# Fitting a nanobody to the strands of a Nudix hydrolase domain

A site built largely from β-strands poses a mixed chemical problem. Its exposed backbone needs hydrogen-bond partners once water is displaced, its nonpolar side chains offer surface to cover, and nearby charges must be paired or left solvated. The target here, a Nudix hydrolase domain-containing protein from Paraburkholderia, presents such a site to a nanobody.

Target sequence: MKERATVICRRDDTVLFVRHRIRWPLPGGAVRANESPRQCAHRELEEETSLVAVSSAYLWQFVGFNKRHHVFIVEIADSADPQPRNEIRSCRGFVPRDIETLLVSVPTRSILELASGRRGHAWHWTTQRPRKAGSHDEHLPWQ

Starting nanobody: QVQLQESGGGLVQAGGSLRLSCAASGNIDSSDGMGWYRQAPGKEREFVAAILLRGNTFYADSVKGRFTISRDNAKNTVYLQMNSLKPEDTAVYYCASGGPDYWGQGTQVTVSS

The two are predicted to dock like this:
């Protein structure tokens, strides 16, 4: 069974997605031999978006279509901006309302359903970081 | 490489409170988030709560508002304050650091009705 790692990377109220062709999956990829799922999550995030994870936590796993998916929540530096790399054509953050209608892969849809509480593994988060001077609560769109 | 030690479990009446602790030692990677998971008999292990280095927290819906995760980075220790406990919270509670490969031995929490 193939092992995969998938990243939930959030800034403010948006979640980062990537697009190769039509669909907008979460960042992620296949776990290499001699690599942990966490190492894979960080590597795939950087390879696909140029973002470097500063911290991560494991959320859960699930199995679908001969693949085991490991899901990590990831923090990045506040000033970091995603830049598409390799085969990724676009990186973009979406707010929850837009995520509901976003064309995603089946594994990504399953992860989003779990994150929304539909499968008993719901989550939310609170930041303890102070706001920067000059910030007016405006979201910076992911590029 | 990292050693995780859970403590604070026990038997408590419904409506009561417990505070779990997880001390991390050994080769600690400060980039790791820490979290709590639980497993009841005959069920799969489920996510309870996590805290990242910058203080961002995440909770399962079933515990939101009742449980609070916190972290003392100086002690490399994560806490789970569990209030308003219910019989369905009965489980072995595990802490984990950085992923599915590093778990503690677990601490039993039993909530009687």
């Amino acid at each position: 069974m193939k092992e995969r790692a998938t990243v939930i990377c959030r800034r403010d109220d948006t979640v980062l997605f990537v697009r190769h062709r039509i669909r907008w999956p979460l960042p992620g990829g296949a776990v290499r031999a001699n690599e942990s799922p966490r190492q894979c999550a960080h590597r795939e995030l950087e390879e696909e978006t140029s973002l470097v994870a500063v911290s991560s936590a494991y959320l859960w796993q699930f199995v679908g279509f001969n693949k085991r998916h490991h899901v990590f929540i990831v923090e990045i530096a506040d000033s970091a901006d995603p830049q598409p790399r390799n085969e990724i054509r676009s990186c973009r953050g979406f707010v929850p309302r837009d995520i509901e209608t976003l064309l995603v892969s089946v594994p990504t849809r399953s992860i989003l359903e779990l994150a929304s509480g539909r499968r008993g593994h719901a989550w939310h988060w609170t930041t303890q970081r102070p706001r920067k001077a000059g910030s007016h609560d405006e979201h910076l769109p992911w590029q | 490489q990292v050693q995780l030690q859970e403590s604070g479990g026990g038997l408590v009446q419904a409506g009561g409170s417990l505070r779990l602790s997880c001390a991390a030692s050994g080769n600690i990677d400060s980039s790791d988030g820490m979290g709590w998971y639980r497993q009841a008999p005959g069920k799969e292990r489920e996510f309870v709560a996590a805290i990242l280095l910058r203080g961002n927290t995440f909770y399962a819906d079933s515990v939101k508002g009742r449980f609070t995760i916190s972290r003392d980075n100086a002690k490399n220790t994560v806490y789970l304050q569990m209030n308003s406990l219910k019989p369905e919270d009965t489980a072995v509670y595990y802490c984990a650091s950085g992923g599915p490969d590093y778990w503690g031995q677990g601490t039993q929490v039993t909530v009687s009705s």

All structures and binding effects described here are computed, and only experiments could confirm them. Residues are numbered sequentially along each chain, not by an antibody convention.

In the starting model, the binder's first complementarity-determining loop, CDR1, pairs with the backbone of target Ser56 and forms salt bridges with target Arg38. CDR2 lies against target Ile73 and Glu75, while CDR3 and the framework cover target Tyr58 and Leu59. This design is the current lead at the outset, and each mutant is made from the lead of the moment.

1. The mutant with tryptophan in place of Gly33 and histidine in place of Leu53 is predicted to underperform the current lead by a wide margin. In the lead, Gly33 of CDR1 bonds backbone to backbone with target Ser56, and Leu53 of CDR2 only grazes target Val54, Ser55 and Glu75. The mutant cannot be placed reliably on the target. A bulky indole may obstruct the backbone pairing, though the histidine could also contribute.

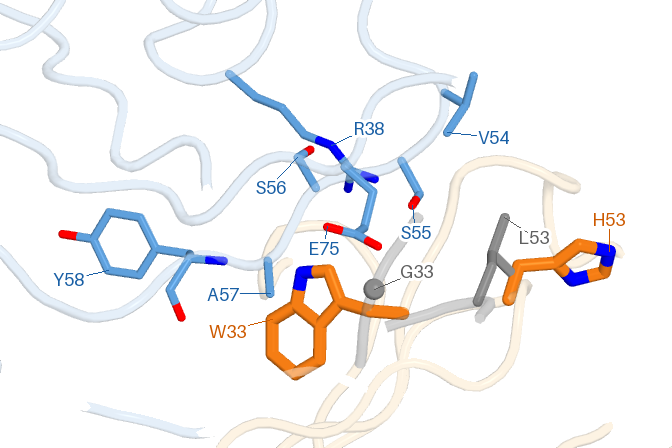
Tryptophan for Gly33 and histidine for Leu53 near target Ser55, Ser56 and Glu75, with old side chains gray, new ones orange and target residues blue. In every panel, a dashed line is a polar contact in that particular model; only those that persist from model to model count as bonds in the text.

2. With threonine in place of Gly33 and valine in place of Leu52, the modelled hold on the target is far looser. Leu52 of CDR2 rests against target Ser56, Ala57, Ile73 and Glu75. No dependable complex emerges, so the cause is conjectural: valine may fall short of this patch, or threonine may crowd the paired backbones.

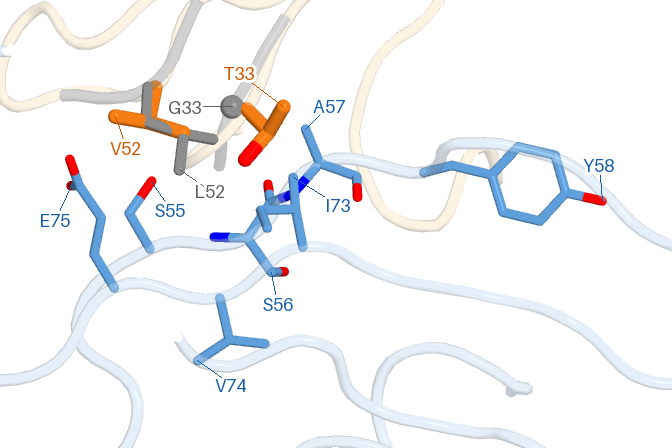
Valine for Leu52 and threonine for Gly33, overlaid on the lead's pose near target Ser56, Ala57 and Ile73.

3. Consider isoleucine in place of Ser31 and leucine in place of Arg54. Predicted affinity rises, and this mutant becomes the current lead. In CDR2, Arg54 forms a salt bridge with target Asp78 and bonds to the backbone of target Ile76, but lies near the like charge of target Arg129. Leucine gives these up, keeps the contacts with target Glu75 and packs against target Val54. In CDR1, Ile31 loses serine's backbone bonds to target Ser55 and Ser56, which binder Asp32 now engages. Less repulsion and more nonpolar packing may explain the gain, but neither replacement is tested alone.

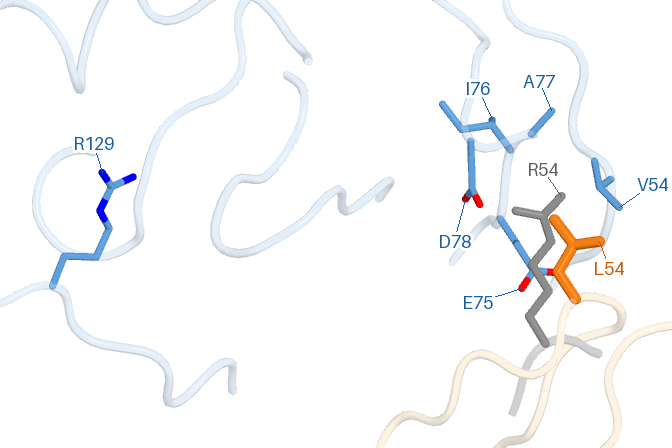
Leucine for Arg54 near target Val54, Glu75, Asp78 and Arg129.

4. The mutant with alanine in place of Asn56 is expected to underperform the current lead. This CDR2 amide hydrogen-bonds to target Glu75. Alanine still meets that glutamate through packing and a backbone bond, and binder Leu52 gains contact with target Val74, but these apparently do not repay the loss of a polar side-chain partner.

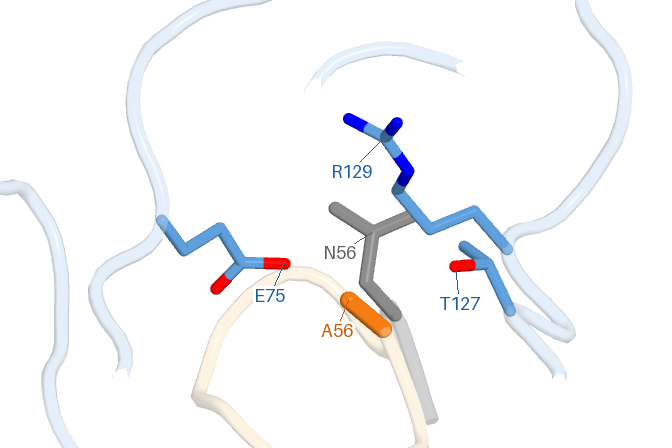
Alanine for Asn56 near target Glu75, Thr127 and Arg129.

5. With threonine in place of Leu53 and leucine in place of Pro100, the computed hold is tighter, and both replacements are carried forward. Thr53 keeps the backbone bonds to target Ser55 and Glu75, while its packing moves from Ser55 to neighbouring Val54. Leu100 of CDR3 lies against target Tyr58, as proline does. Binder Gly98 gains a backbone pairing with that tyrosine, although the side chain of binder Asp32 loses its bonds to target Ser55 and Ser56. Removing proline's ring may let CDR3 settle against the strand, but threonine's share is unknown.

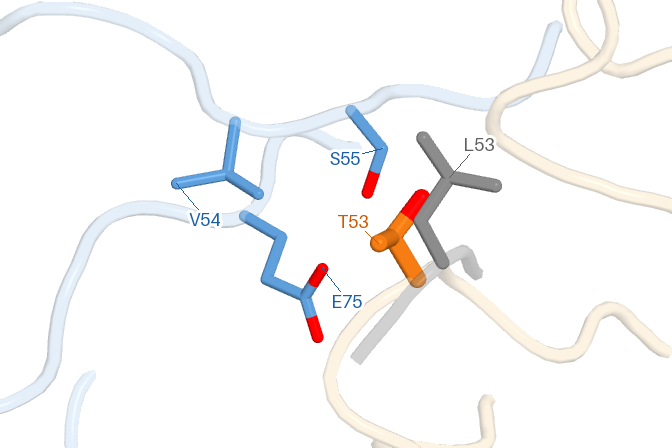
Threonine for Leu53 near target Val54, Ser55 and Glu75.

6. Consider leucine in place of Ala50 and asparagine in place of Gly98. Predicted affinity falls sharply. Ala50 of CDR2 just brushes target Ala57, and Gly98 of CDR3 pairs with the backbone of target Tyr58. The mutant finds no convincing binding position, suggesting that one or both sites lack room for a larger side chain.

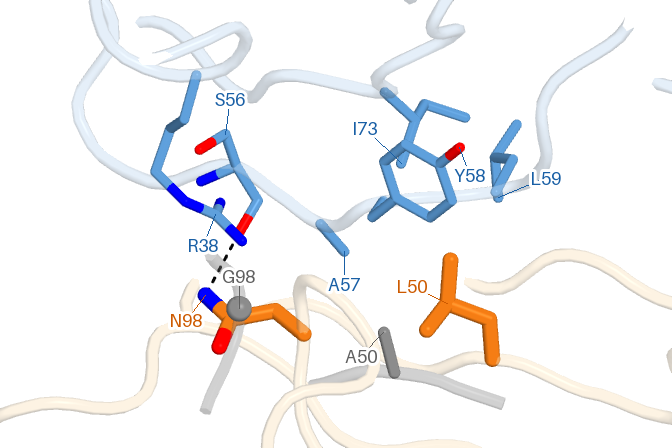
Asparagine for Gly98 and leucine for Ala50 near target Ala57, Tyr58 and Leu59.

7. The mutant with glycine in place of Asp32 is predicted to roughly match the current lead, which is retained. Glycine keeps the backbone bond to target Ser55 but loses both the packing there and the salt bridge with target Arg38. The ion pair seems to be worth little overall, perhaps because its attraction is offset by the cost of stripping water from the charges.

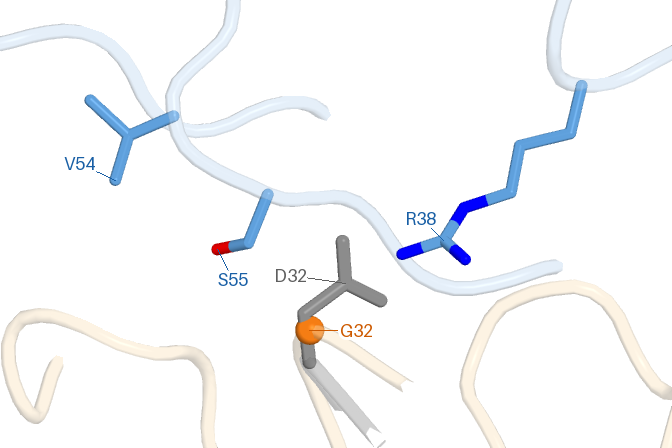
Glycine for Asp32 near target Arg38, Val54 and Ser55.

8. With glutamine in place of Leu52 and lysine in place of Thr53, the modelled hold is much looser. In the lead, these residues cover the target strand from Val54 to Ala57 and touch target Glu75. The mutant has no trustworthy bound structure. Burying an amide or a charge here is plausibly costly, even with a glutamate nearby.

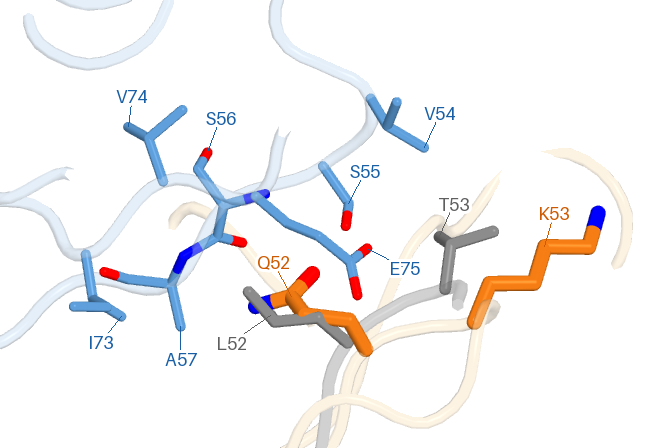
Glutamine for Leu52 and lysine for Thr53, overlaid on the lead's pose near target Val54, Ala57 and Glu75.

9. Consider proline in place of Gly55. Predicted affinity is lowered. Either residue at this CDR2 position only skims target Glu75 and Gln128, but the neighbours respond. Binder Leu52 loses its packing against target Ala57, and binder Leu54 parts from target Val54, while binder Thr53 and Asn56 gain hydrogen bonds. Proline's restricted backbone probably reshapes the loop, sacrificing packing that is worth more than the new bonds.

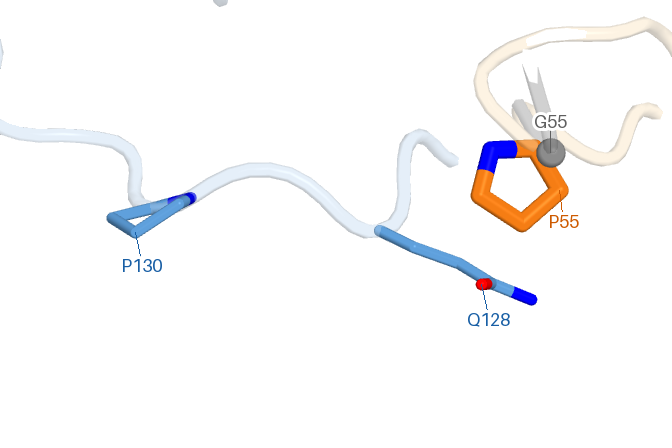
Proline for Gly55 near target Gln128 and Pro130.

10. The mutant with threonine in place of Gly98 is computed to fall far behind the current lead. Threonine preserves the backbone pairing with target Tyr58, adds a bond to the backbone of target Ser56 and packs against target Ala57, which loses its contact with binder Leu52. These contacts do not readily explain so large a loss, although the added bulk may displace Leu52 or strain CDR3.

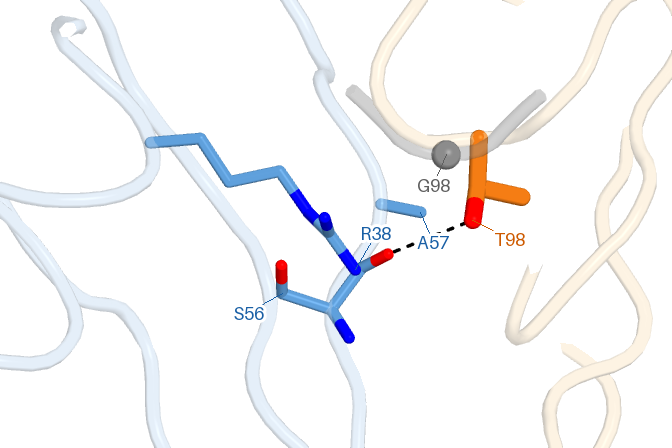
Threonine for Gly98 near target Arg38, Ser56 and Ala57.

11. With arginine in place of Leu52 and methionine in place of Asn56, the predicted hold is far looser. In the lead, Leu52 lies along target Ser55 to Ala57, and Asn56 bonds to target Glu75 and Arg129. No reliable complex is found. Putting charge into a packed position and removing a polar partner could each do harm.

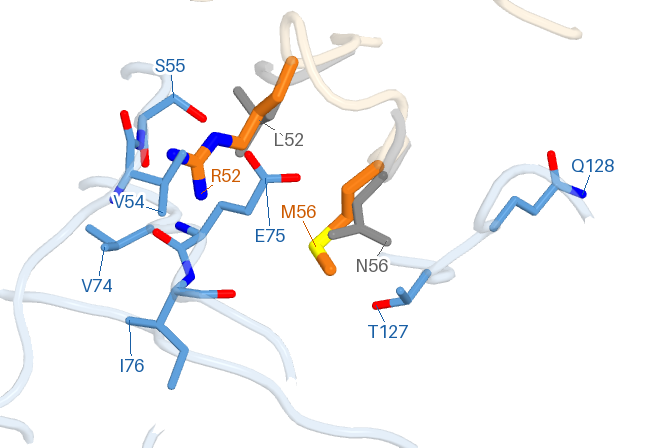
Arginine for Leu52 and methionine for Asn56, overlaid on the lead's pose near target Ser55, Val74 and Glu75.

12. Consider threonine in place of Asp32 and glutamate in place of Leu52. Expected affinity drops steeply, and the mutant's placement is uncertain. Threonine cannot keep the salt bridge with target Arg38, but mutant 7 tolerates that loss. Suspicion therefore falls more on glutamate, which would bring a negative charge to where leucine touches target Glu75.

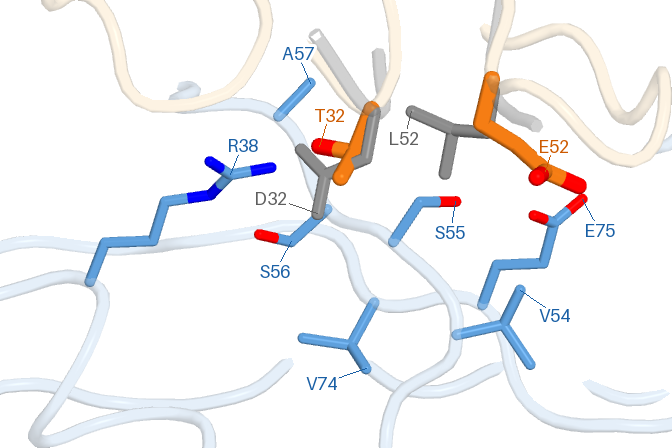
Glutamate for Leu52 and threonine for Asp32, overlaid on the lead's pose near target Arg38, Ser55 and Glu75.

13. The mutant with asparagine in place of Asp32 is predicted to outperform the current lead, and succeeds it. The salt bridge with target Arg38 becomes a hydrogen bond, and the binder shifts. Binder Ile31 and Gly33 now pair with the backbone of target Ser56, and Ile31 packs against target His42. In exchange, binder residues 32 and 52 leave target Ser55, and Thr53 leaves target Val54. Since glycine also removes the charge without benefit, the amide itself probably matters, perhaps by engaging the arginine while allowing better strand pairing.

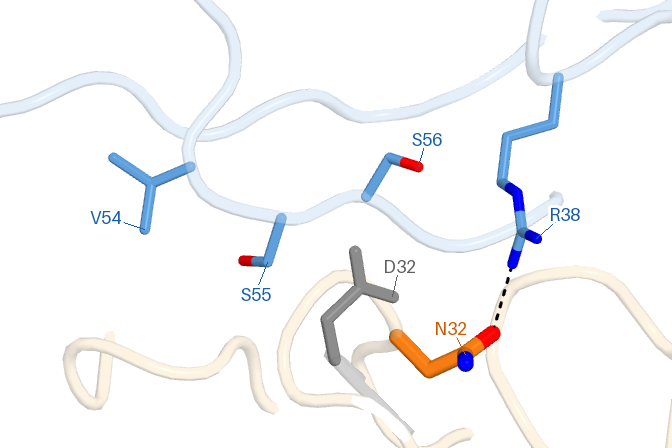
Asparagine for Asp32 near target Arg38, Ser55 and Ser56.

14. With leucine in place of Ile31 and threonine in place of Leu52, the computed hold is much looser. In the lead, Ile31 meets target His42, and Leu52 spans target Ser56, Ala57, Ile73 and Glu75. The mutant has no well-defined position. Shorter, more polar threonine may cover that patch poorly, though altered branching at position 31 could also count.

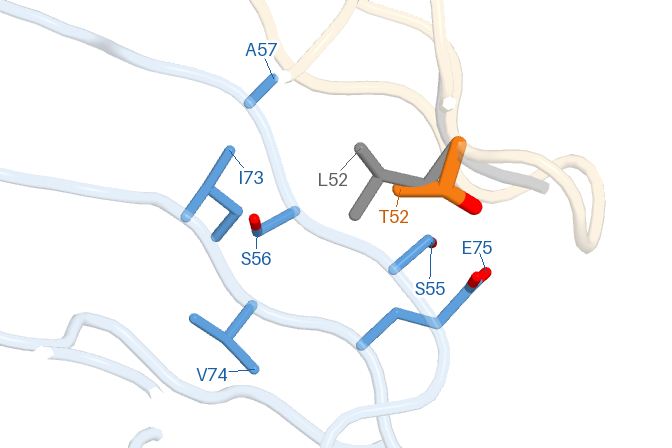
Threonine for Leu52, overlaid on the lead's pose near target Ala57, Ile73 and Glu75.

15. Consider tyrosine in place of both Asn56 and Leu100. Predicted affinity is greatly lowered. Asn56 bonds to target Glu75, and Leu100 rests on target Tyr58. Either site may be too cramped for an aromatic ring, but without a credible model of the complex the cause stays open.

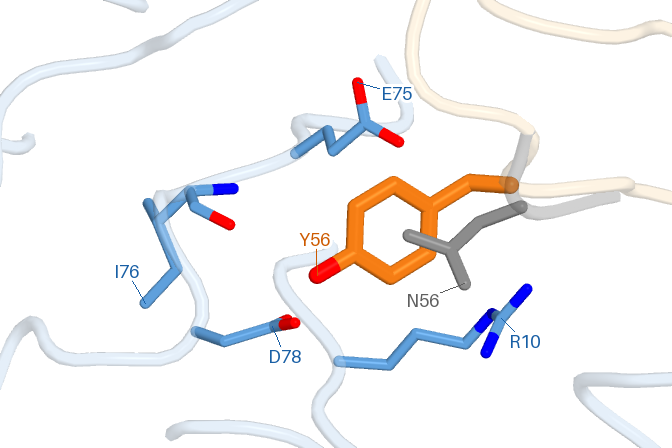
Tyrosine for Asn56, overlaid on the lead's pose near target Arg10, Glu75 and Asp78.

16. The mutant with lysine in place of both Ala50 and Gly55 is expected to trail the current lead badly. These small CDR2 residues make only glancing contact with target Ala57 and Glu75, respectively. No dependable arrangement emerges, suggesting that light contact need not mean there is space for a long, charged side chain.

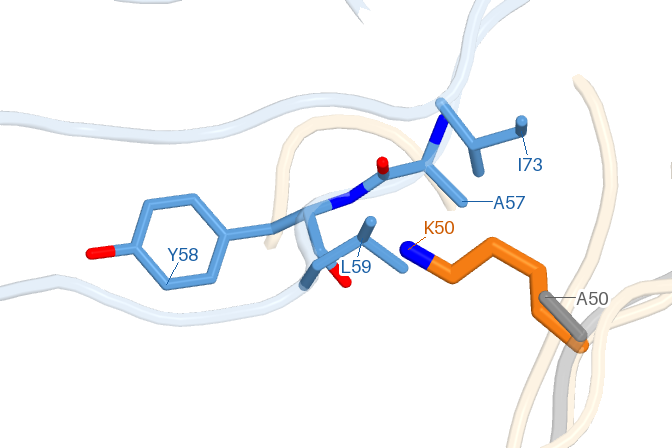
Lysine for Ala50, overlaid on the lead's pose near target Ala57, Leu59 and Ile73.

17. With valine in place of Leu52 and isoleucine in place of Phe58, the modelled hold is far looser. Both CDR2 residues press against target Ile73 in the lead, and the mutant cannot be positioned with confidence. Both replacements remain nonpolar, so reach and shape appear to matter as well as hydrophobicity.

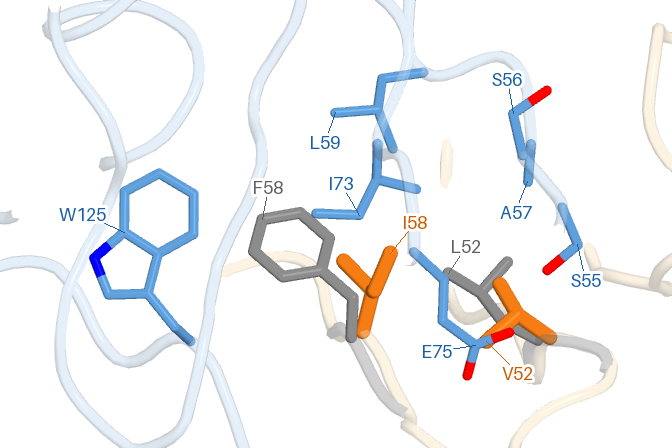
Valine for Leu52 and isoleucine for Phe58, overlaid on the lead's pose near target Ala57, Ile73 and Trp125.

The best design is mutant 13, which carries Ile31, Asn32, Thr53, Leu54 and Leu100. Its interface is modelled with confidence, and it is predicted to bind far better than the starting nanobody.

Final sequence: QVQLQESGGGLVQAGGSLRLSCAASGNIDSINGMGWYRQAPGKEREFVAAILTLGNTFYADSVKGRFTISRDNAKNTVYLQMNSLKPEDTAVYYCASGGLDYWGQGTQVTVSS

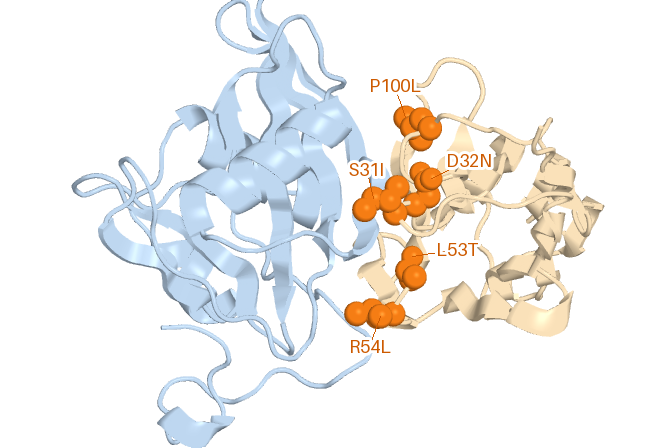
The final complex, with the target pale blue, the binder pale orange and side chains that differ from the start as orange spheres.

The predictions favor a binder that brings its backbone close to the target strand, pairing Ile31 and Gly33 with target Ser56, and Gly98 with target Tyr58. Nonpolar and aromatic side chains surround this pairing: binder Leu52 and Phe58 on target Ile73, Leu54 on target Val54, Tyr37 and Leu100 on target Tyr58, and Phe47 on target Leu59. Neutral amides suit the nearby charges, with binder Asn56 at target Glu75 and Asn32 at target Arg38, which also forms a salt bridge with binder Asp101.

The predictions disfavor threonine at binder position 98, proline at 55 and alanine at 56. On the less direct evidence of paired replacements, they also argue against enlarging Gly33 or Ala50 and against making Leu52 shorter, polar or charged. The favored binder stays small where the backbones meet and keeps full-sized nonpolar side chains beside them.